# Mutating a minibinder against a PqqD family protein

The target was a PqqD family protein from unclassified Candidatus Rokubacteria.

Target sequence: MILSKSPATAWRVIEGEAVILSLDTKVFRGLNAVGSRVWELIDGRRSVDEIVTEIVGEFEVAPEVATRDVGTFVAELLEKRLVTAAPP

Starting binder, the first template: QKRQYNGRNVEFVVSDKAIEKMEKMVNGEEDEEGLDDYEKEQLRFARRTHRKDPDFMREVVKLLKENQ

Predicted starting complex, target first:
């Protein structure tokens, strides 16, 4: 599954931090550094596993911890309709 | 040199009162009157965002007002 940002969001990455407005729910979000990188990496070209690989290479984190945390975060983004998934 | 893995996300549903205060903020008027502590955090987050990218924050306020 390849991940893309939902067109129903308005967002910016400002000084490495993602700020996201969901137009559907009026929820306004600021993401931490890891979440902001995950958001940047969701660009219609990567699976969750590829995002985890990038995060492990960039942050001081064990691969199994990153797999769990990124997976949980992406599942939340999908559930809240901030991100969509499509077959490769 | 890898980055530290810590930090917390910030997330809130923006109330109608907070939208009105954000609108005043982007127009150069601001106060926190009538806001609870959680709504004050929303306004402080919006103020930081506005300081860094005023055009984006004006667009955010416009979108929030259009959907009230």
């Amino acid at each position: 599954m390849i991940l893309s940002k939902s067109p129903a969001t308005a967002w910016r990455v400002i000084e490495g931090e993602a700020v996201i407005l969901s137009l559907d729910t009026k929820v306004f979000r600021g993401l931490n550094a890891v979440g902001s990188r995950v958001w940047e990496l969701i660009d219609g070209r990567r699976s969750v596993d590829e995002i985890v690989t990038e995060i492990v290479g960039e942050f001081e984190v064990a691969p199994e911890v990153a797999t769990r945390d990124v997976g949980t975060f992406v599942a939340e983004l999908l559930e809240k309709r901030l991100v969509t998934a499509a077959p490769p | 040199q890898k980055r530290q893995y810590n930090g917390r996300n910030v997330e809130f549903v923006v109330s109608d009162k907070a939208i009105e205060k954000m609108e005043k903020m982007v127009n150069g008027e601001e106060d926190e009157e009538g806001l609870d502590d959680y709504e004050k955090e929303q306004l402080r987050f919006a103020r930081r965002t506005h300081r860094k990218d005023p055009d984006f924050m004006r667009e955010v306020v416009k979108l929030l007002k259009e959907n009230q």

Every structure, gain, loss and unchanged result described here was computed rather than measured.

## Trial 1: Phe56Ser

Phe56, in the binder's third helix, rested against target Ala10, Trp11, Arg12 and Val19. With serine there, the design scored far below the template. Ser56 touched and hydrogen-bonded to target Arg12 but reached none of the others, probably because a small polar side chain could not cover the surface beneath the ring.

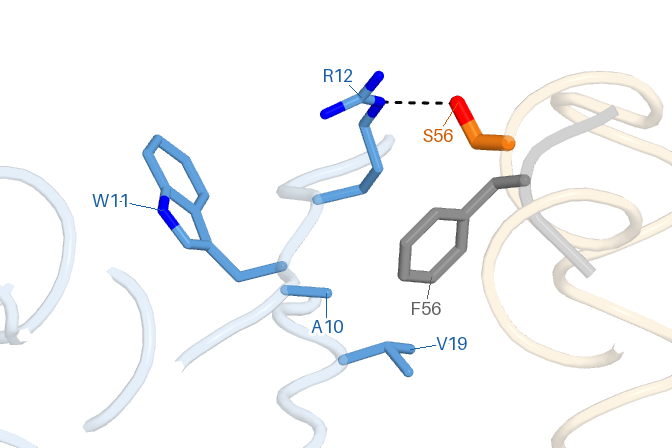
Phe56Ser, with the old side chain gray, the new one orange, and target Ala10, Trp11, Arg12 and Val19 blue. These views use one predicted model apiece and draw its polar contacts as dashes; the text counts only contacts that most of the models share.

## Trial 2: Lys24Leu

Leucine replaced Lys24, a residue of the binder's first helix with no lasting target contact. Predicted binding was essentially unchanged, and the template stayed. Leu24 also lay away from the interface, which likely explained why losing the charge mattered little.

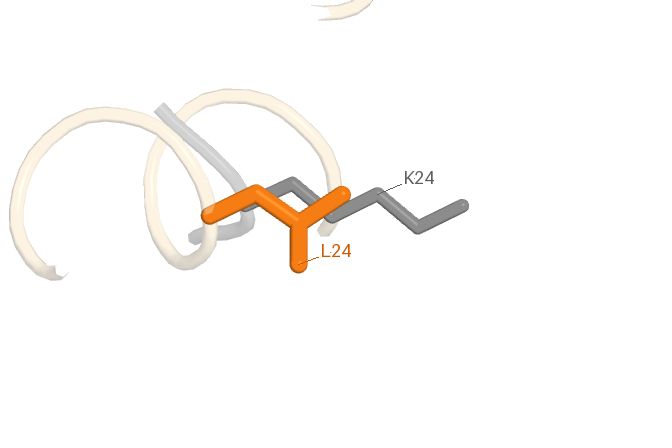
Lys24Leu, with no target residue near enough to draw.

## Trial 3: Arg3Asn, Val13Asp and Leu63Phe

Arg3, in the binder's opening loop, paired its backbone with target Glu58 and Glu60, touched Phe59 and formed a salt bridge to Glu58. Binder Val13, in the strand, grazed target Thr25, Lys26 and Val27, while third-helix Leu63 lay against target Leu21 and Leu23.

The combination came out behind in the prediction. Asn3 kept the backbone pairing without the salt bridge, Asp13 only brushed target Val27, and Phe63 additionally reached target Lys26. Binder Val14 lost its backbone bond to Lys26, suggesting a loosened strand end, though no single mutation could be blamed.

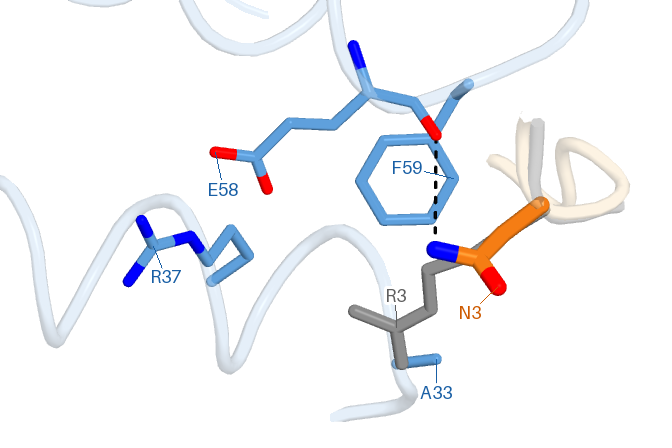
Arg3Asn beside target Ala33, Arg37, Glu58 and Phe59.

## Trial 4: Asn9Thr

Asn9, just before the binder's strand, touched target Leu31 and hydrogen-bonded to the backbone of Asn32. The threonine variant scored about level with the template. The binder shifted, setting Thr9 against target Val34, Gly35 and Phe73, while binder Val10 switched backbone partners from target Gly30 to Asn32. Gains and losses apparently cancelled.

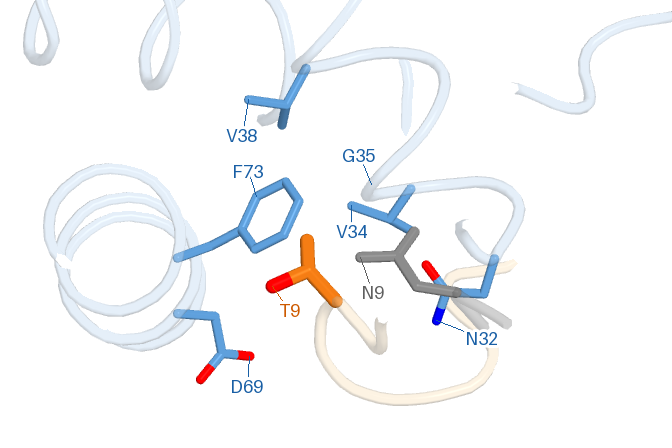
Asn9Thr near target Val34, Gly35 and Phe73, with the old binder overlaid on the new pose.

## Trial 5: Asn9Tyr

The template's Asn9, still beside target Leu31 and Asn32, next became tyrosine. By the model, this design was about as likely to bind. Tyr9 met target Phe73, but binder Val10 and Phe12 lost their backbone bonds to target Gly30 and Phe28. Aromatic packing may have offset poorer strand pairing.

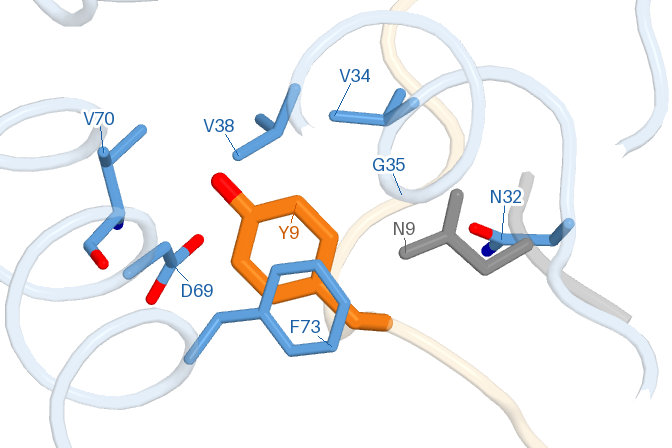
Asn9Tyr near target Asn32, Val34 and Phe73, with the old binder overlaid on the new pose.

## Trial 6: Lys2Arg

Lys2, in the binder's opening loop, lay along target Gly57 through Glu60 and hydrogen-bonded to the backbone of Val56. Arginine made no appreciable difference to predicted binding. It added hydrogen bonds to the backbone of target Phe59 and Val61, but binder Arg3 lost its salt bridge to target Glu58, perhaps an even trade.

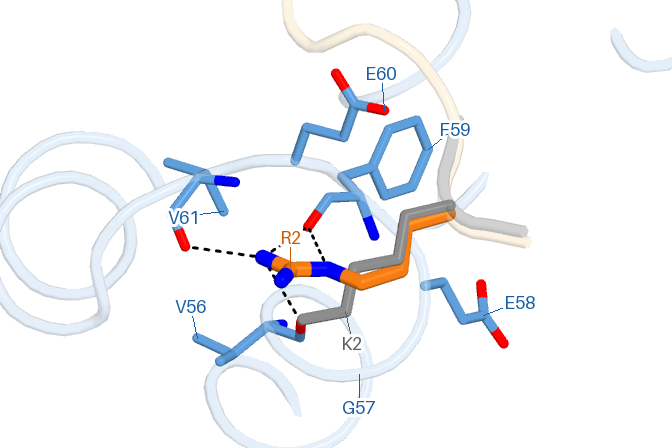
Lys2Arg along target Val56 through Val61.

## Trial 7: Arg3Gln

Binder Arg3, with its salt bridge to target Glu58, was now mutated alone. The glutamine variant came out even in the prediction, leaving the starting design as the template. Gln3 preserved the backbone bonds to target Glu58 and Glu60 and the contact with Phe59, so the salt bridge appeared dispensable.

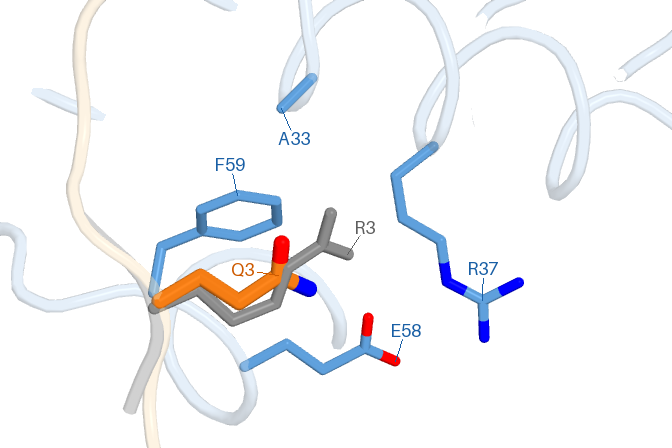
Arg3Gln beside target Ala33, Arg37, Glu58 and Phe59.

## Trial 8: Thr49Val

Thr49, in the binder's second helix, only skimmed target Ile14 and Val19. With valine, predicted binding was stronger, and this design became the template. Val49 settled against target Val19, and neighbouring binder Arg48 gained a salt bridge to target Glu17. Exchanging a hydroxyl for a methyl kept the branched shape and probably suited this nonpolar patch better.

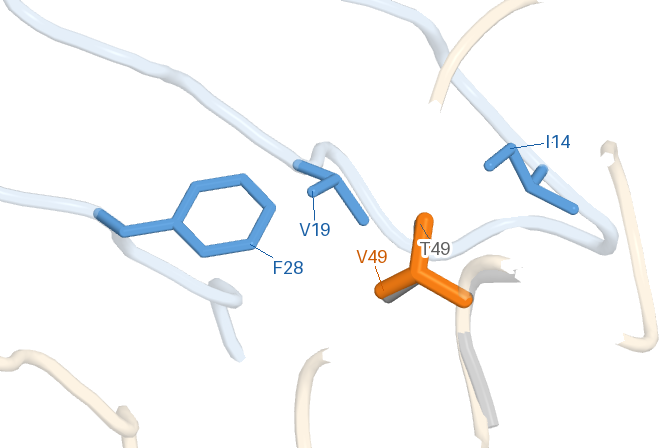
Thr49Val facing target Ile14, Val19 and Phe28.

## Trial 9: Gly7Thr, Val10His and Glu11Asp

The binder's loop residue Gly7 and strand residue Val10 bonded through their backbones to target Asn32 and Gly30, respectively. Binder Glu11 formed salt bridges with target Arg29 and Lys80, near the like charge of Glu76.

Together, the mutations scored below the template. Those hydrogen bonds and salt bridges survived, Thr7 gained contact with target Val34, and Asp11 avoided target Glu76. The contacts did not explain the decline.

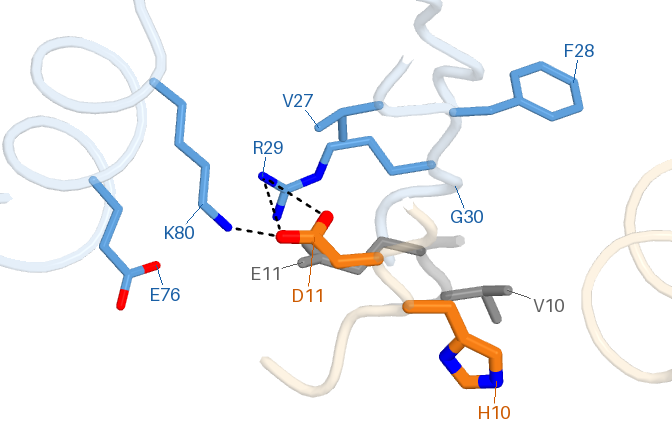
Glu11Asp and Val10His near target Arg29, Gly30, Glu76 and Lys80.

## Trial 10: Phe56Asp

Aspartate replaced binder Phe56, whose ring covered target Ala10, Trp11, Arg12 and Val19. The model rated this design far less likely to bind. It could not be placed reliably on the target, so its contacts were unknown. A short, charged side chain was presumably a poor substitute for the ring, even with target Arg12 nearby.

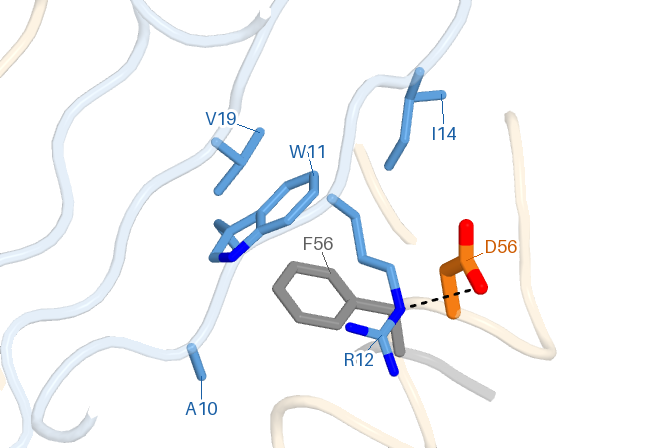
Phe56Asp with target Ala10, Trp11, Arg12, Ile14 and Val19.

## Trial 11: Arg3Lys, Gly7Ser and Phe12Tyr

In the template, Arg3 engaged target Glu58 through Glu60, Gly7 bonded to target Asn32, and the strand's Phe12 paired backbones with target Phe28. Predicted binding was much weaker after these mutations.

Lys3 lacked the salt bridge to target Glu58, Ser7 lost the Asn32 bond, and Tyr12 kept its pairing. Both losses had been tolerated in earlier trials, so the contacts left the size of the drop unexplained.

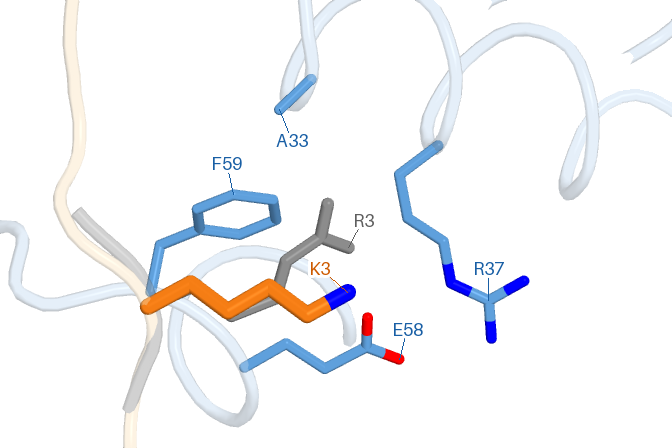
Arg3Lys beside target Ala33, Arg37, Glu58 and Phe59.

## Trial 12: Lys2Arg, Arg3Trp and Phe45Tyr

Binder Lys2 and Arg3 held the target's stretch from Val56 to Glu60, while second-helix Phe45 covered target Val19, Phe28, Arg29 and Gly30. The variant roughly tied with the template in the prediction and was not kept.

Trp3 nestled among target Val34, Ile55, Phe59, Val61 and Val70 and hydrogen-bonded to Asp69. However, Arg2 let go, Tyr45 retained only target Phe28, and binder Tyr5 lost its hold on target Phe59 and Val61 and its bond to Asp69. Tryptophan seemed largely to take over a site that was already occupied.

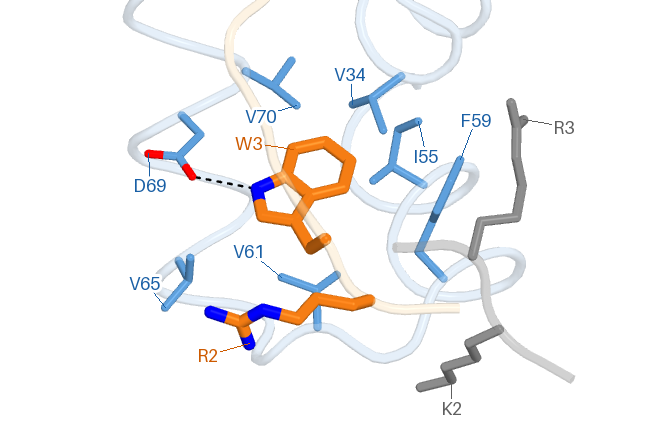
Arg3Trp and Lys2Arg with target Val34, Ile55, Phe59, Val61 and Asp69, the old binder overlaid on the new pose.

## Trial 13: Phe56Leu

This mutation put leucine where binder Phe56 met target Ala10, Trp11, Arg12 and Val19. It came out far behind in the prediction. Leu56 touched only target Arg12 and Ile14, and binder Glu59 lost its salt bridge to Arg12. Taken with serine and aspartate, this suggested that the site needed a broad, flat ring as well as hydrophobicity.

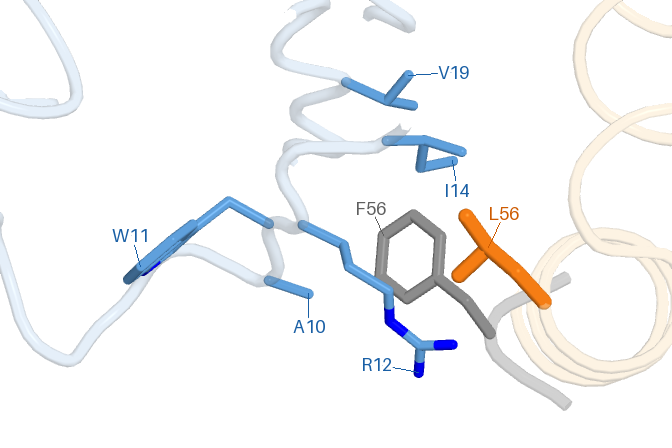
Phe56Leu with target Ala10, Trp11, Arg12, Ile14 and Val19.

## Trial 14: Tyr5Lys

Tyr5, in the binder's opening loop, leaned on target Val34, Phe59 and Val61 and hydrogen-bonded to Asp69. The lysine variant scored above the template and replaced it.

Lys5 gave up the ring's packing for a salt bridge to target Asp69. Binder Val10 gained packing against target Gly30, while binder Arg3 lost its bridge to target Glu58. Matching the charge of Asp69 probably outweighed the losses.

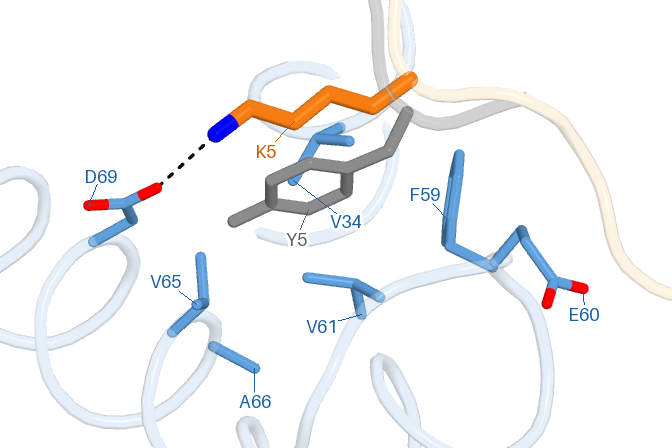
Tyr5Lys near target Val34, Phe59, Val61 and Asp69.

## Trial 15: Gln4Arg, Asn6Lys and Ala46Ser

These binder residues made only glancing contacts: loop Gln4 with target Phe59 and Glu60, loop Asn6 with target Asn32 and Ala33, and second-helix Ala46 with target Phe28. The combination came out ahead in the prediction and became the template.

Lys6 paired backbones with target Ala33, while Arg4 and Ser46 remained peripheral. Binder Lys5 now touched target Val61, and salt bridges joined binder Arg3 to target Glu58 and binder Lys52 to target Glu17. Extra positive charge near an acidic surface may have helped, but no mutation was tested separately.

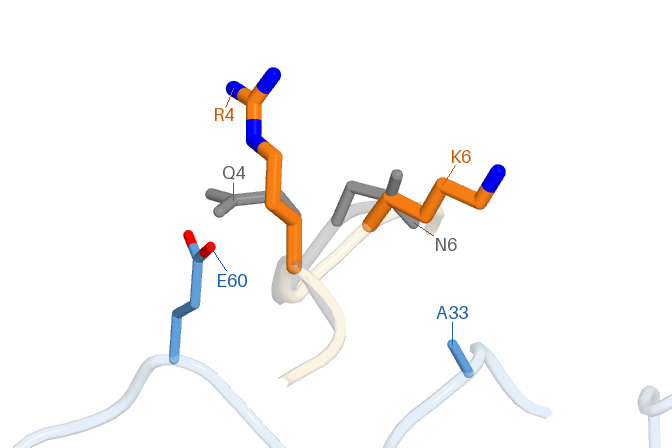
Gln4Arg and Asn6Lys near target Ala33 and Glu60.

## Trial 16: Arg3Trp, Leu64Trp and Asn67Gln

Binder Arg3 lay along target Glu58 through Glu60. In the binder's third helix, Leu64 touched target Leu21 and Lys26, and the backbone of Asn67 bonded to that lysine. The mutant scored far below the template.

Trp3 again entered the patch around target Val34 and Phe59, giving up its backbone pairing, and binder Lys2 lost contact with target Val56 through Glu58. Trp64 and Gln67 both bonded to the backbone of target Leu23, with Gln67 losing the Lys26 bond. Since trial 12 tolerated Trp3, the helix mutations were plausible causes, although the template and accompanying mutations differed.

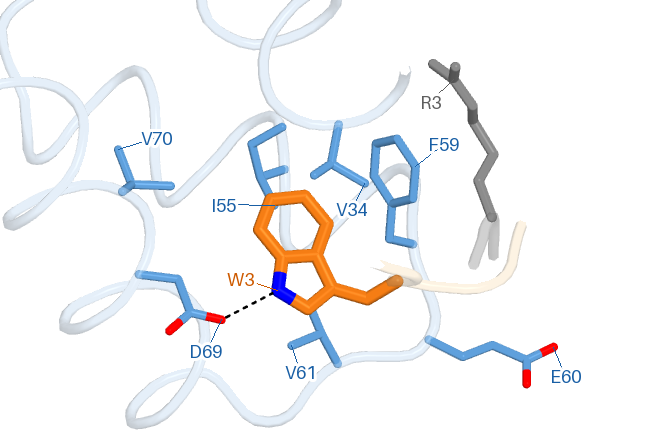
Arg3Trp among target Val34, Ile55, Phe59, Val61 and Asp69, with the old binder overlaid on the new pose.

## What the predictions favored

The best design came from trial 15 and carried Gln4Arg, Tyr5Lys, Asn6Lys, Ala46Ser and Thr49Val. It scored far above the start, and its interface was modelled with confidence.

Final sequence: QKRRKKGRNVEFVVSDKAIEKMEKMVNGEEDEEGLDDYEKEQLRFSRRVHRKDPDFMREVVKLLKENQ

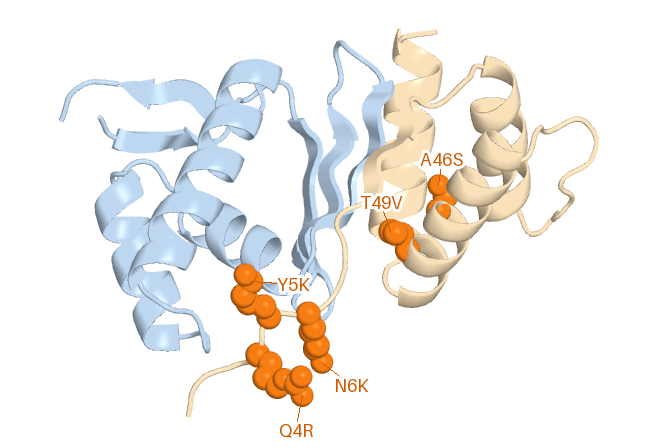
The final complex, with the target pale blue, the binder pale orange and the mutated side chains as orange spheres.

The predictions favored a binder whose Val10, Phe12 and Val14 paired backbones with target Gly30, Phe28 and Lys26, and whose helices covered the target's strands with nonpolar side chains, including Phe45, Val60, Leu63 and Leu64. The clearest preferences were phenylalanine at binder position 56, valine over threonine at 49 against target Val19, and lysine over tyrosine at 5 opposite target Asp69. A more positive opening loop also appeared suitable, while binder positions 2, 3, 9 and 24 tolerated the single mutations tried.

Above all, the predictions argued against a smaller, nonaromatic residue at position 56. They also disfavored combinations that altered the binder's strand or enlarged Leu63 or Leu64, though the individual causes remained unresolved.